A nanobody against a BACON domain-containing protein

The surface covered by this nanobody lies on a BACON domain-containing protein from Bacteroidota. It is built from loops and neighbouring strands, and it mixes aromatic and aliphatic side chains with polar and charged ones. All structures and outcomes here are computed predictions, and none comes from an experiment.

Target sequence: MWKYFMIILTAMCCVCCKEKNTLPLKISTRQIEVAKAGGEYNVTITGDKWWLLPYVMIDRKYIDEVKVSYEGEGNKKLPVKIEGEWFTLLQKDNETLYIKIAGNDTGKDRTLLILLQSYNYFPDVLVIQKGK

Starting nanobody sequence: QVQLQESGGGLVQAGGSLRLSCAASGTISSIFVMGWYRQAPGKEREFVAAITSKGSTAYADSVKGRFTISRDNAKNTVYLQMNSLKPEDTAVYYCAVLLFDSDTGTKYLYWGQGTQVTVSS

Modelled complex:
């Protein structure tokens, strides 16, 4: 009786650990440090389908005053481009998030949190830009 | 702090239709994404559909053209219209909502308790 219980526990533990600990996406970086002058960056995202959410966070506040461009037909329209005052986000292809950051004339550091979804997974990419 | 109340599950014959509803209540500031997920016996929980507060939608390929997600932002309620149901759609269907805490900058994903959908052949 107890020996079969041990075998079942071992098998369940191994399977659960592998399945629960496997991430669906590989993201080349989750944090980008940007100089005052700005820049352009590519983040490589592989392993599964992903898409932009039509929001960002700027300095820990969510912002929905952004221009969002969509692609798709019918009930499968997804954001592909997001434009704000000082940034542009573009899903360049199925594996590339393109990020353009304008120069920072505010004199203070600022942050942009880019929000993504891949089915059950909601990753983000943090941009930190110097003000000086 | 957020409570999710799912309804609309049940037993239906193949080819039939069901409409699921999920209302979010409690301390709610902003609900970015509302979605439906499902888990069949012996399988992992899988994505079915999601909708943002701006109306963009995503669907799993397995439900393409048969299921329609919609939401009522004023009621914080998400719906799943399920048409042309197949026995393979048999599962517990879970509502999920993604909230954003503006004070901490933290994303929170809340899950409902689930509602059973059974499609007989």
């Amino acid at each position: 009786m107890w020996k079969y219980f041990m075998i079942i526990l071992t098998a369940m533990c191994c399977v659960c650990c592998k399945e629960k600990n496997t991430l669906p996406l590989k993201i080349s970086t989750r944090q980008i440090e940007v100089a005052k002058a700005g820049g352009e960056y590519n983040v490589t995202i592989t392993g599964d389908k992903w898409w932009l959410l039509p929001y960002v966070m700027i300095d820990r506040k969510y912002i929905d005053e952004v221009k969002v461009s969509y692609e798709g037909e019918g009930n499968k329209k997804l954001p592909v481009k997001i434009e704000g005052e000082w940034f542009t986000l573009l899903q360049k292809d199925n594996e590339t998030l393109y990020i353009k950051i304008a120069g920072n004339d505010t004199g203070k550091d600022r942050t942009l949190l880019i929000l993504l979804q891949s089915y059950n997974y909601f990753p983000d990419v943090l941009v930190i830009q110097k003000g000086k | 702090q957020v409570q999710l109340q799912e309804s609309g599950g049940g037993l239906v014959q193949a080819g039939g239709s069901l409409r699921l509803s999920c209302a979010a209540s409690g301390t709610i500031s902003s609900i970015f994404v509302m979605g439906w997920y499902r888990q069949a016996p012996g399988k992992e929980r899988e994505f079915v559909a999601a909708i943002t507060s701006k109306g963009s939608t995503a669907y799993a390929d397995s439900v393409k053209g048969r299921f329609t997600i919609s939401r009522d932002n004023a009621k914080n309620t998400v719906y799943l219209q399920m048409n042309s149901l197949k026995p393979e759609d048999t599962a517990v269907y879970y509502c999920a909502v993604l909230l954003f805490d503006s004070d901490t900058g933290t994303k929170y994903l809340y899950w409902g308790q689930g509602t059973q959908v059974t499609v007989s052949s």

Residues are numbered sequentially along each chain, not by an antibody scheme, and CDR1, CDR2 and CDR3 are the binder's three recognition loops. Every replacement is in the binder. Each mutant is made from, and compared with, the working design, meaning the best one so far.

Mutant 1. What does Phe100Met/Lys107Tyr, in CDR3, do to the starting design? Result: It is predicted to weaken binding greatly and is set aside. The binder's Phe100 rests against target Met57, while its Lys107 lies along target Phe122, hydrogen-bonds to that residue's backbone and forms a salt bridge with target Asp124. The mutant has no reliable modelled placement. Tyrosine cannot supply lysine's positive charge, a plausible cost, but either replacement could be responsible.

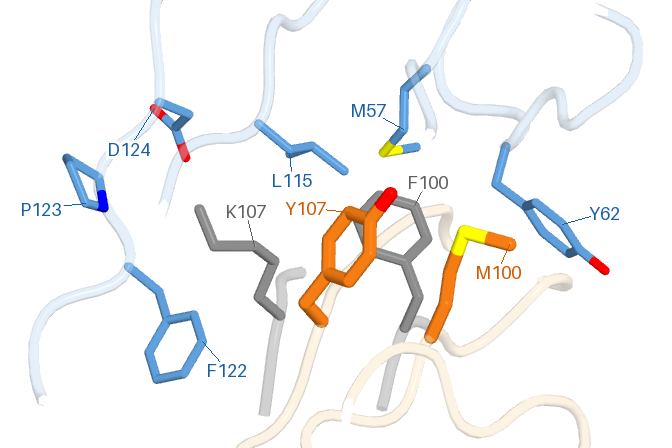
Phe100Met/Lys107Tyr is overlaid on the earlier pose near target Met57, Phe122 and Asp124, with old side chains gray, new ones orange and target residues blue. The close-ups each come from a single predicted structure, whose polar contacts are dashed; only those that persist from model to model count as bonds in the text.

Mutant 2. How does Val33Ile, in CDR1, fare? Result: The mutant is a much poorer predicted binder, so valine stays. Val33 sits against the target's Leu53 and Phe122, and with isoleucine no trustworthy complex emerges. Since the replacement adds just one methylene group, this hydrophobic spot may have little spare room.

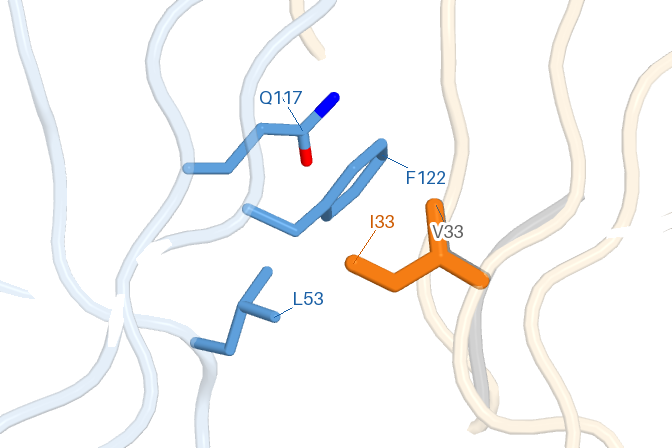
Val33Ile is overlaid on the earlier pose beside target Leu53, Gln117 and Phe122.

Mutant 3. What follows from Tyr59Arg, in CDR2? Result: Predicted binding weakens sharply, and tyrosine is retained. Tyr59 both leans on and hydrogen-bonds to target Asn75, whereas the arginine mutant cannot be positioned with confidence. A flexible, positive side chain may be a poor substitute for a flat ring so close to the target's Lys76.

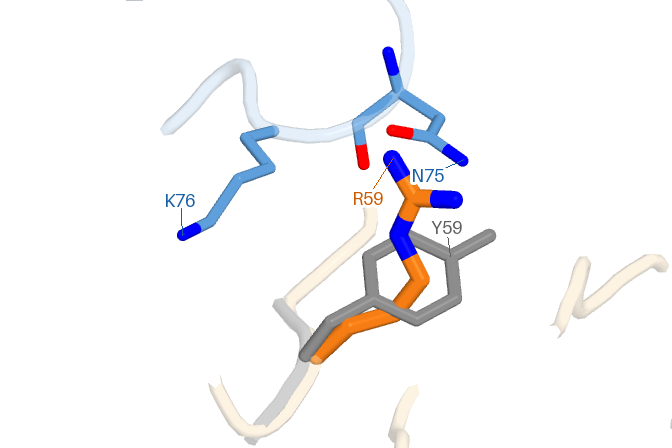
Tyr59Arg is overlaid on the earlier pose next to target Asn75 and Lys76.

Mutant 4. How does the CDR2 pair Thr57Leu/Ala58Asn compare with the working design? Result: It is a far poorer predicted binder and is dropped. The binder's Thr57 hydrogen-bonds to the backbone of target Asn75 and pairs main chain to main chain with target Lys77, while its Ala58 touches target Trp51. Leucine lacks threonine's hydroxyl and asparagine needs more space than alanine, but the mutant's pose is too uncertain to show whether either matters.

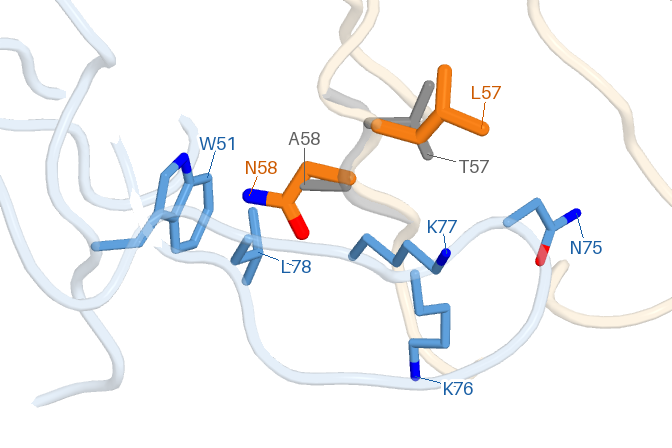
Thr57Leu/Ala58Asn is overlaid on the earlier pose near target Trp51, Asn75 and Lys77.

Mutant 5. What happens with Thr57Leu/Phe100Ile, spanning CDR2 and CDR3? Result: The pair is predicted to strengthen binding and becomes the working design. Leu57 gives up threonine's hydrogen bonds and only grazes target Lys76, Lys77 and Leu78. Ile100 meets target Leu115, where phenylalanine met target Met57. Elsewhere, the binder's Trp111 gains contact with target Asn120, and its Tyr59 loses the hydrogen bond to target Asn75. A good aliphatic fit at position 100 could outweigh these losses, although neither replacement is tested alone.

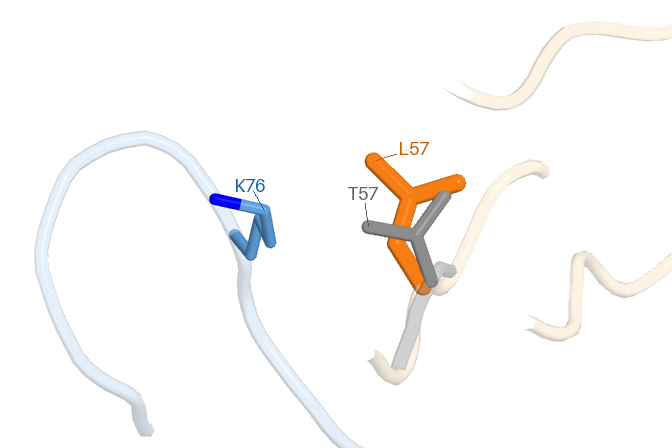
Thr57Leu is shown beside target Lys76, with the old binder overlaid on the new pose.

Mutant 6. What is the effect of Phe32Tyr/Ser56Val, in CDR1 and CDR2? Result: Binding is predicted to weaken severely, and neither replacement is kept. The binder's Phe32 contacts target Tyr55 and Tyr62 and makes a backbone hydrogen bond to the former; its Ser56 fits against target Tyr70 and Pro79. No dependable binding mode is found for the mutant. Both side chains grow, so crowding at either site is a possible cause.

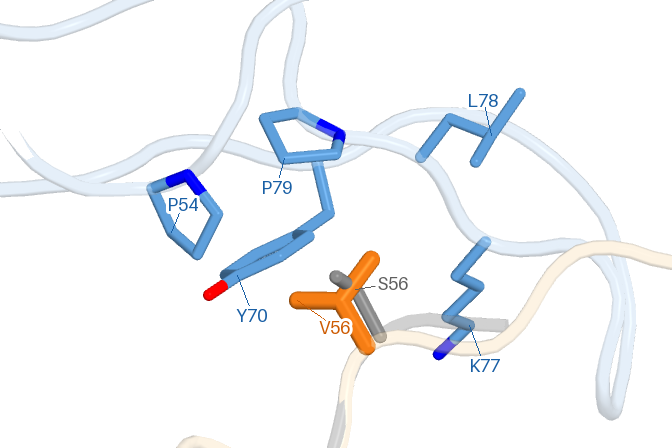
Ser56Val is shown among target Pro54, Tyr70 and Pro79.

Mutant 7. Where does Thr104Tyr/Gly105Leu, in the middle of CDR3, leave the design? Result: The mutant is a much poorer predicted binder and is discarded. Both original residues brush target Met57, and Thr104 also skims target Arg60. The larger side chains yield no convincing complex, so no new contacts can be assigned. Their bulk, or the loss of glycine's backbone freedom, may disturb the loop.

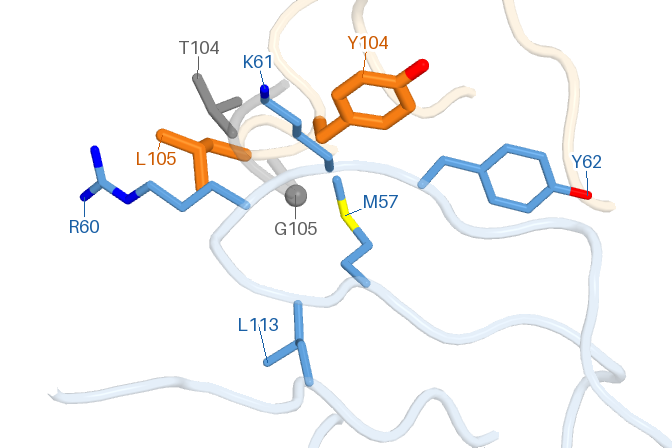
Thr104Tyr/Gly105Leu is overlaid on the earlier pose near target Met57, Arg60 and Lys61.

Mutant 8. What does Phe32Asn, in CDR1, do? Result: It gives a better predicted binder and is carried forward. Asn32 preserves the backbone hydrogen bond to target Tyr55 but gives up the ring's packing against target Tyr55 and Tyr62. The binder's Leu109 and Trp111 also lose contact with target Phe122 and Asn120, respectively. These losses do not explain the gain, though they show that the modelled interface can do without an aromatic ring here.

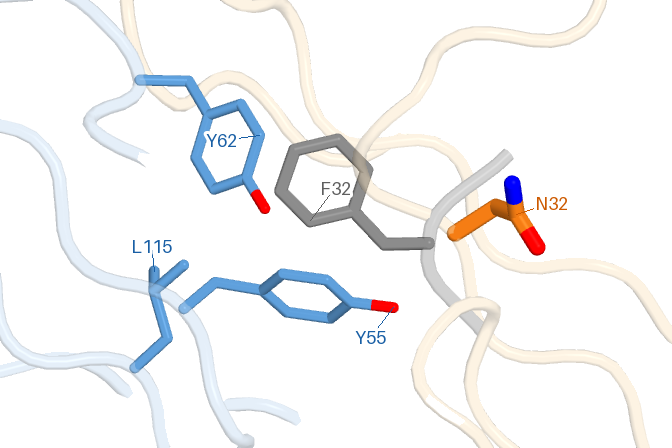
Phe32Asn is shown with target Tyr55, Tyr62 and Leu115.

Mutant 9. How does Asp103Glu, in CDR3, turn out? Result: Predicted binding is about the same, and the working design keeps aspartate. Asp103 forms a salt bridge with target Lys61, while the longer glutamate lacks it and makes only glancing contact with target Met57 and Arg60. That salt bridge therefore seems to contribute little, as is common for charge pairs exposed to water.

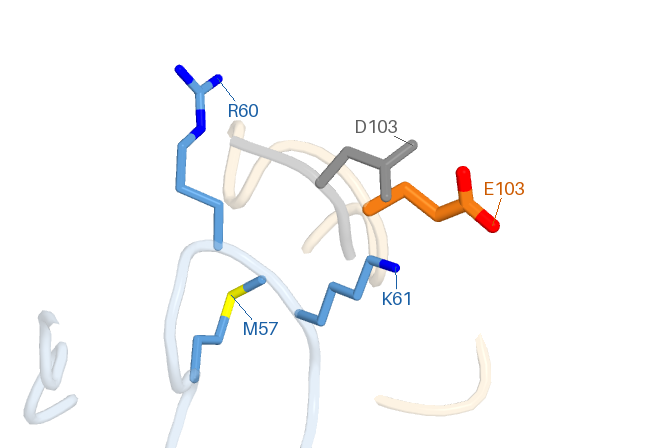
Asp103Glu is shown near target Met57, Arg60 and Lys61.

Mutant 10. What comes of Thr106Gly/Leu109Asp, toward the end of CDR3? Result: The pair is predicted to weaken binding substantially and is not adopted. Neither original residue touches the target consistently in the working design, and the mutant has no credible pose, so direct contacts offer no explanation. Added flexibility from glycine, or a charge in place of hydrophobic leucine, might unsettle the loop around the binder's Lys107.

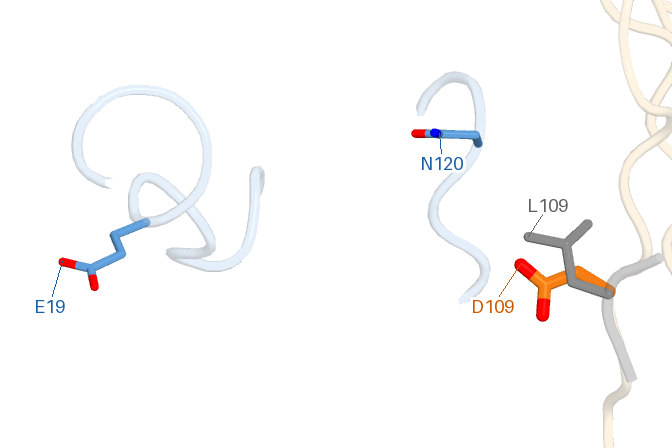
Leu109Asp is shown with target Glu19 and Asn120.

Mutant 11. How does Lys107Asn, also in CDR3, perform? Result: This is a far poorer predicted binder, and lysine remains. Lys107 packs along target Phe122, hydrogen-bonds to its backbone and pairs with target Asp124; with asparagine, the binder's position becomes uncertain. The short, neutral side chain probably cannot match lysine's combination of reach and charge. This single replacement also makes Lys107Tyr a likely contributor to the outcome of mutant 1.

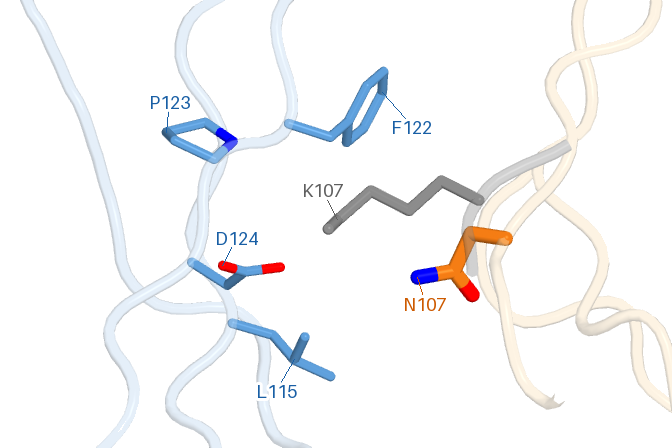
Lys107Asn is overlaid on the earlier pose by target Phe122, Pro123 and Asp124.

Mutant 12. What does Asn32Gly/Asp103Asn, in CDR1 and CDR3, bring? Result: It is predicted to weaken binding, so both positions stay as they are. Gly32 still makes the backbone hydrogen bond to target Tyr55, while Asn103 loses the salt bridge to target Lys61 and scarcely reaches target Arg60. Mutant 9 loses that bridge without evident cost, which points tentatively to glycine loosening CDR1, but the two effects are not separated.

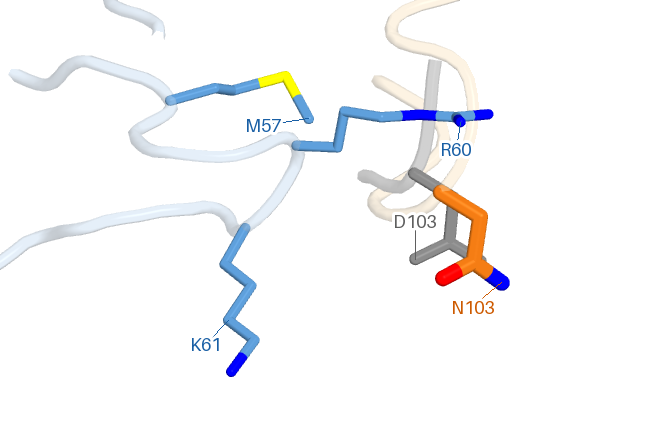
Asp103Asn is shown near target Met57, Arg60 and Lys61.

Mutant 13. What happens when Ala58Asn is made by itself in CDR2? Result: Binding is predicted to strengthen, and the mutant becomes the working design. Asn58 keeps alanine's contact with target Trp51 and extends to target Lys76 and Leu78, although the binder's Leu57 loses contact with target Asn75. The larger side chain apparently fills available space. Leu57 and Asn58 also occur together in mutant 4, which lacks Ile100 and Asn32, so their value seems to depend on the rest of the binder.

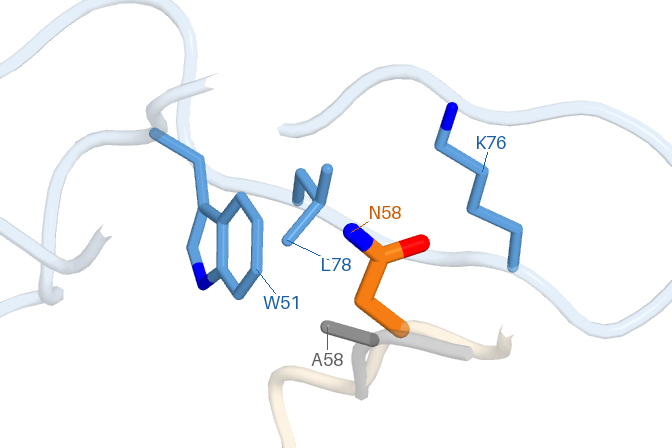
Ala58Asn is shown against target Trp51, Lys76 and Leu78.

Mutant 14. What is the outcome of Gly105Ala, in CDR3? Result: Predicted binding is essentially unchanged, and glycine is kept. The new methyl group turns a faint contact with target Met57 into packing. The binder's Asn32 and Ile100 gain hydrogen bonds to target Tyr62, and Ile100 also packs against it. However, the binder's Lys54 loses its salt bridge with target Asp64, and its Ser102 loses a main-chain hydrogen bond with target Tyr62. The gains and losses appear to cancel.

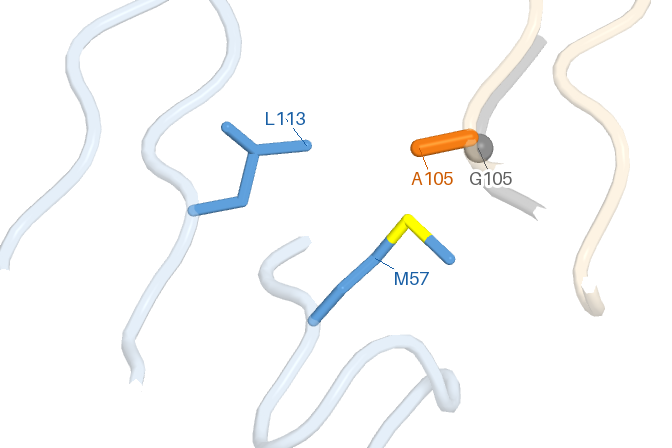
Gly105Ala is shown near target Met57 and Leu113, with the old binder overlaid on the new pose.

Mutant 15. How does Lys54His, in CDR2, compare? Result: It is predicted to weaken binding markedly, and lysine stays. Both side chains pack against target Pro54 and Tyr55. Lysine also hydrogen-bonds to the backbone of target Pro54 and forms a salt bridge with target Asp64, whereas histidine touches Asp64 and bonds to its backbone. Small contact shifts also occur at the binder's Leu57 and Ser102. The shorter, mostly neutral ring may suit this site poorly, though the missing salt bridge is unlikely to be the whole reason, since mutant 14 loses it too.

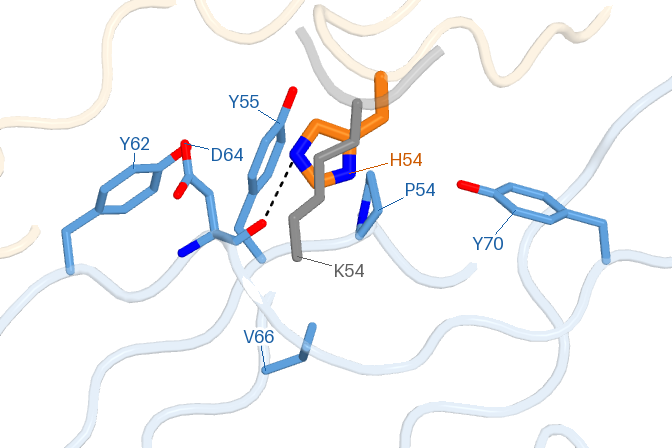
Lys54His is shown among target Pro54, Tyr55, Tyr62 and Asp64.

Mutant 16. What does Ser53Thr/Ser102Val, in CDR2 and CDR3, do? Result: The mutant is a better predicted binder, and both replacements are carried forward. Thr53 keeps serine's backbone and side-chain hydrogen bonds to target Tyr55. Val102 retains the main-chain bond with target Tyr62 and adds packing against it. The binder also gains a hydrogen bond from Lys54 to target Tyr62, packing of Ile100 on target Tyr55, and a main-chain bond between Thr104 and target Arg60. These branched side chains may steady their loops, but the credit cannot be divided between them.

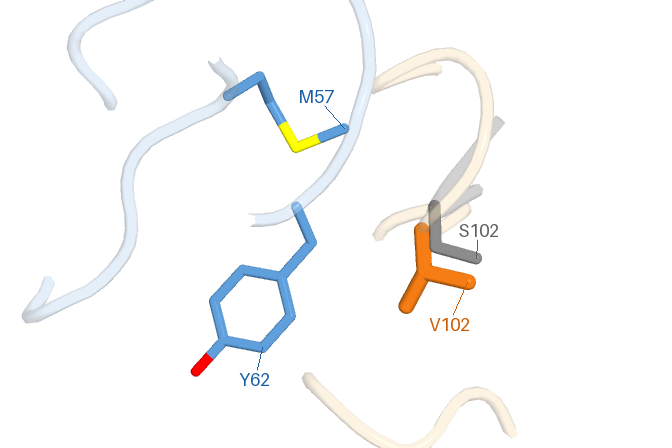
Ser102Val is shown beside target Met57 and Tyr62.

Mutant 17. How does Asp103Ser, in CDR3, affect the working design? Result: It leaves predicted binding much as it was and is not taken up. In this design Asp103 only brushes target Met57, Arg60 and Lys61, and serine just skims Arg60. A negative charge seems dispensable at this lightly engaged position.

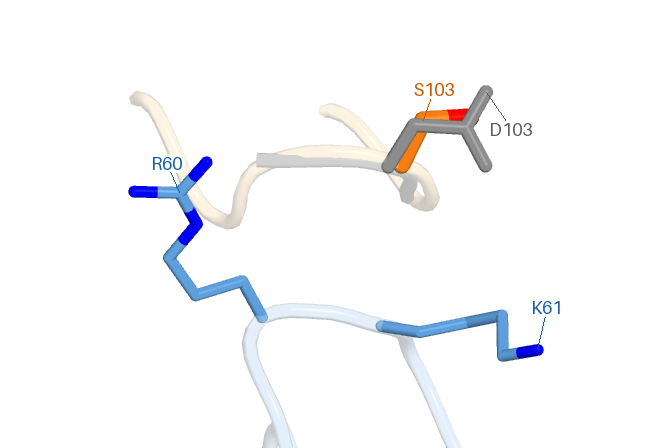
Asp103Ser is shown near target Arg60 and Lys61.

The best design overall is mutant 16, which carries Phe32Asn/Ser53Thr/Thr57Leu/Ala58Asn/Phe100Ile/Ser102Val relative to the start. It is a far better predicted binder than the starting nanobody, and its interface is modelled with confidence.

Final nanobody sequence: QVQLQESGGGLVQAGGSLRLSCAASGTISSINVMGWYRQAPGKEREFVAAITTKGSLNYADSVKGRFTISRDNAKNTVYLQMNSLKPEDTAVYYCAVLLIDVDTGTKYLYWGQGTQVTVSS

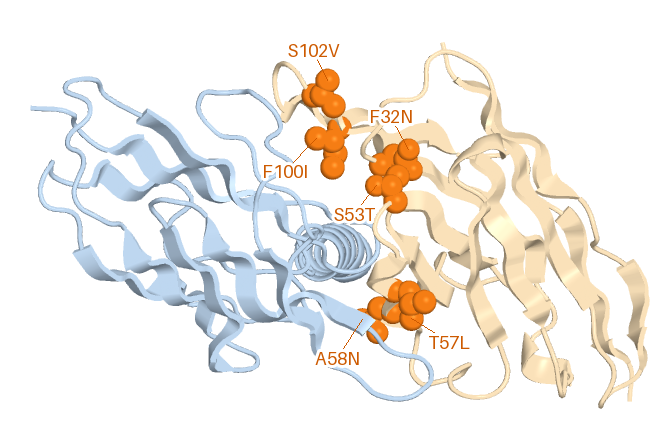
The whole final complex is shown with the target pale blue, the binder pale orange and the side chains that differ from the start as orange spheres.

The predictions favor a binder that surrounds the target's Tyr55 and Tyr62 with modestly sized side chains and hydrogen bonds. In the binder, this means asparagine at 32, a small hydroxyl side chain at 53, and aliphatic residues such as Ile100 and Val102. They also favor lysine at binder positions 54 and 107, where a long chain can lie against a target ring and bring a positive charge to target Asp64 or Asp124.

Elsewhere, the favored binder has Val33 against target Leu53 and Phe122, Ser56 against target Tyr70 and Pro79, and Leu57, Asn58 and Tyr59 along the target stretch from Asn75 to Leu78, with Asn58 also meeting target Trp51. The binder's framework residues Tyr37 and Phe47 cover target Tyr119 from start to finish, though no mutant tests them. Binder position 103 tolerates glutamate or serine, and 105 tolerates alanine.

The predictions argue against isoleucine at binder position 33, arginine at 59, histidine at 54 and asparagine at 107. With less certainty, because the replacements come in pairs, they also discourage added bulk at 32 and 56, large residues at 104 and 105, glycine at 32 or 106, and aspartate at 109.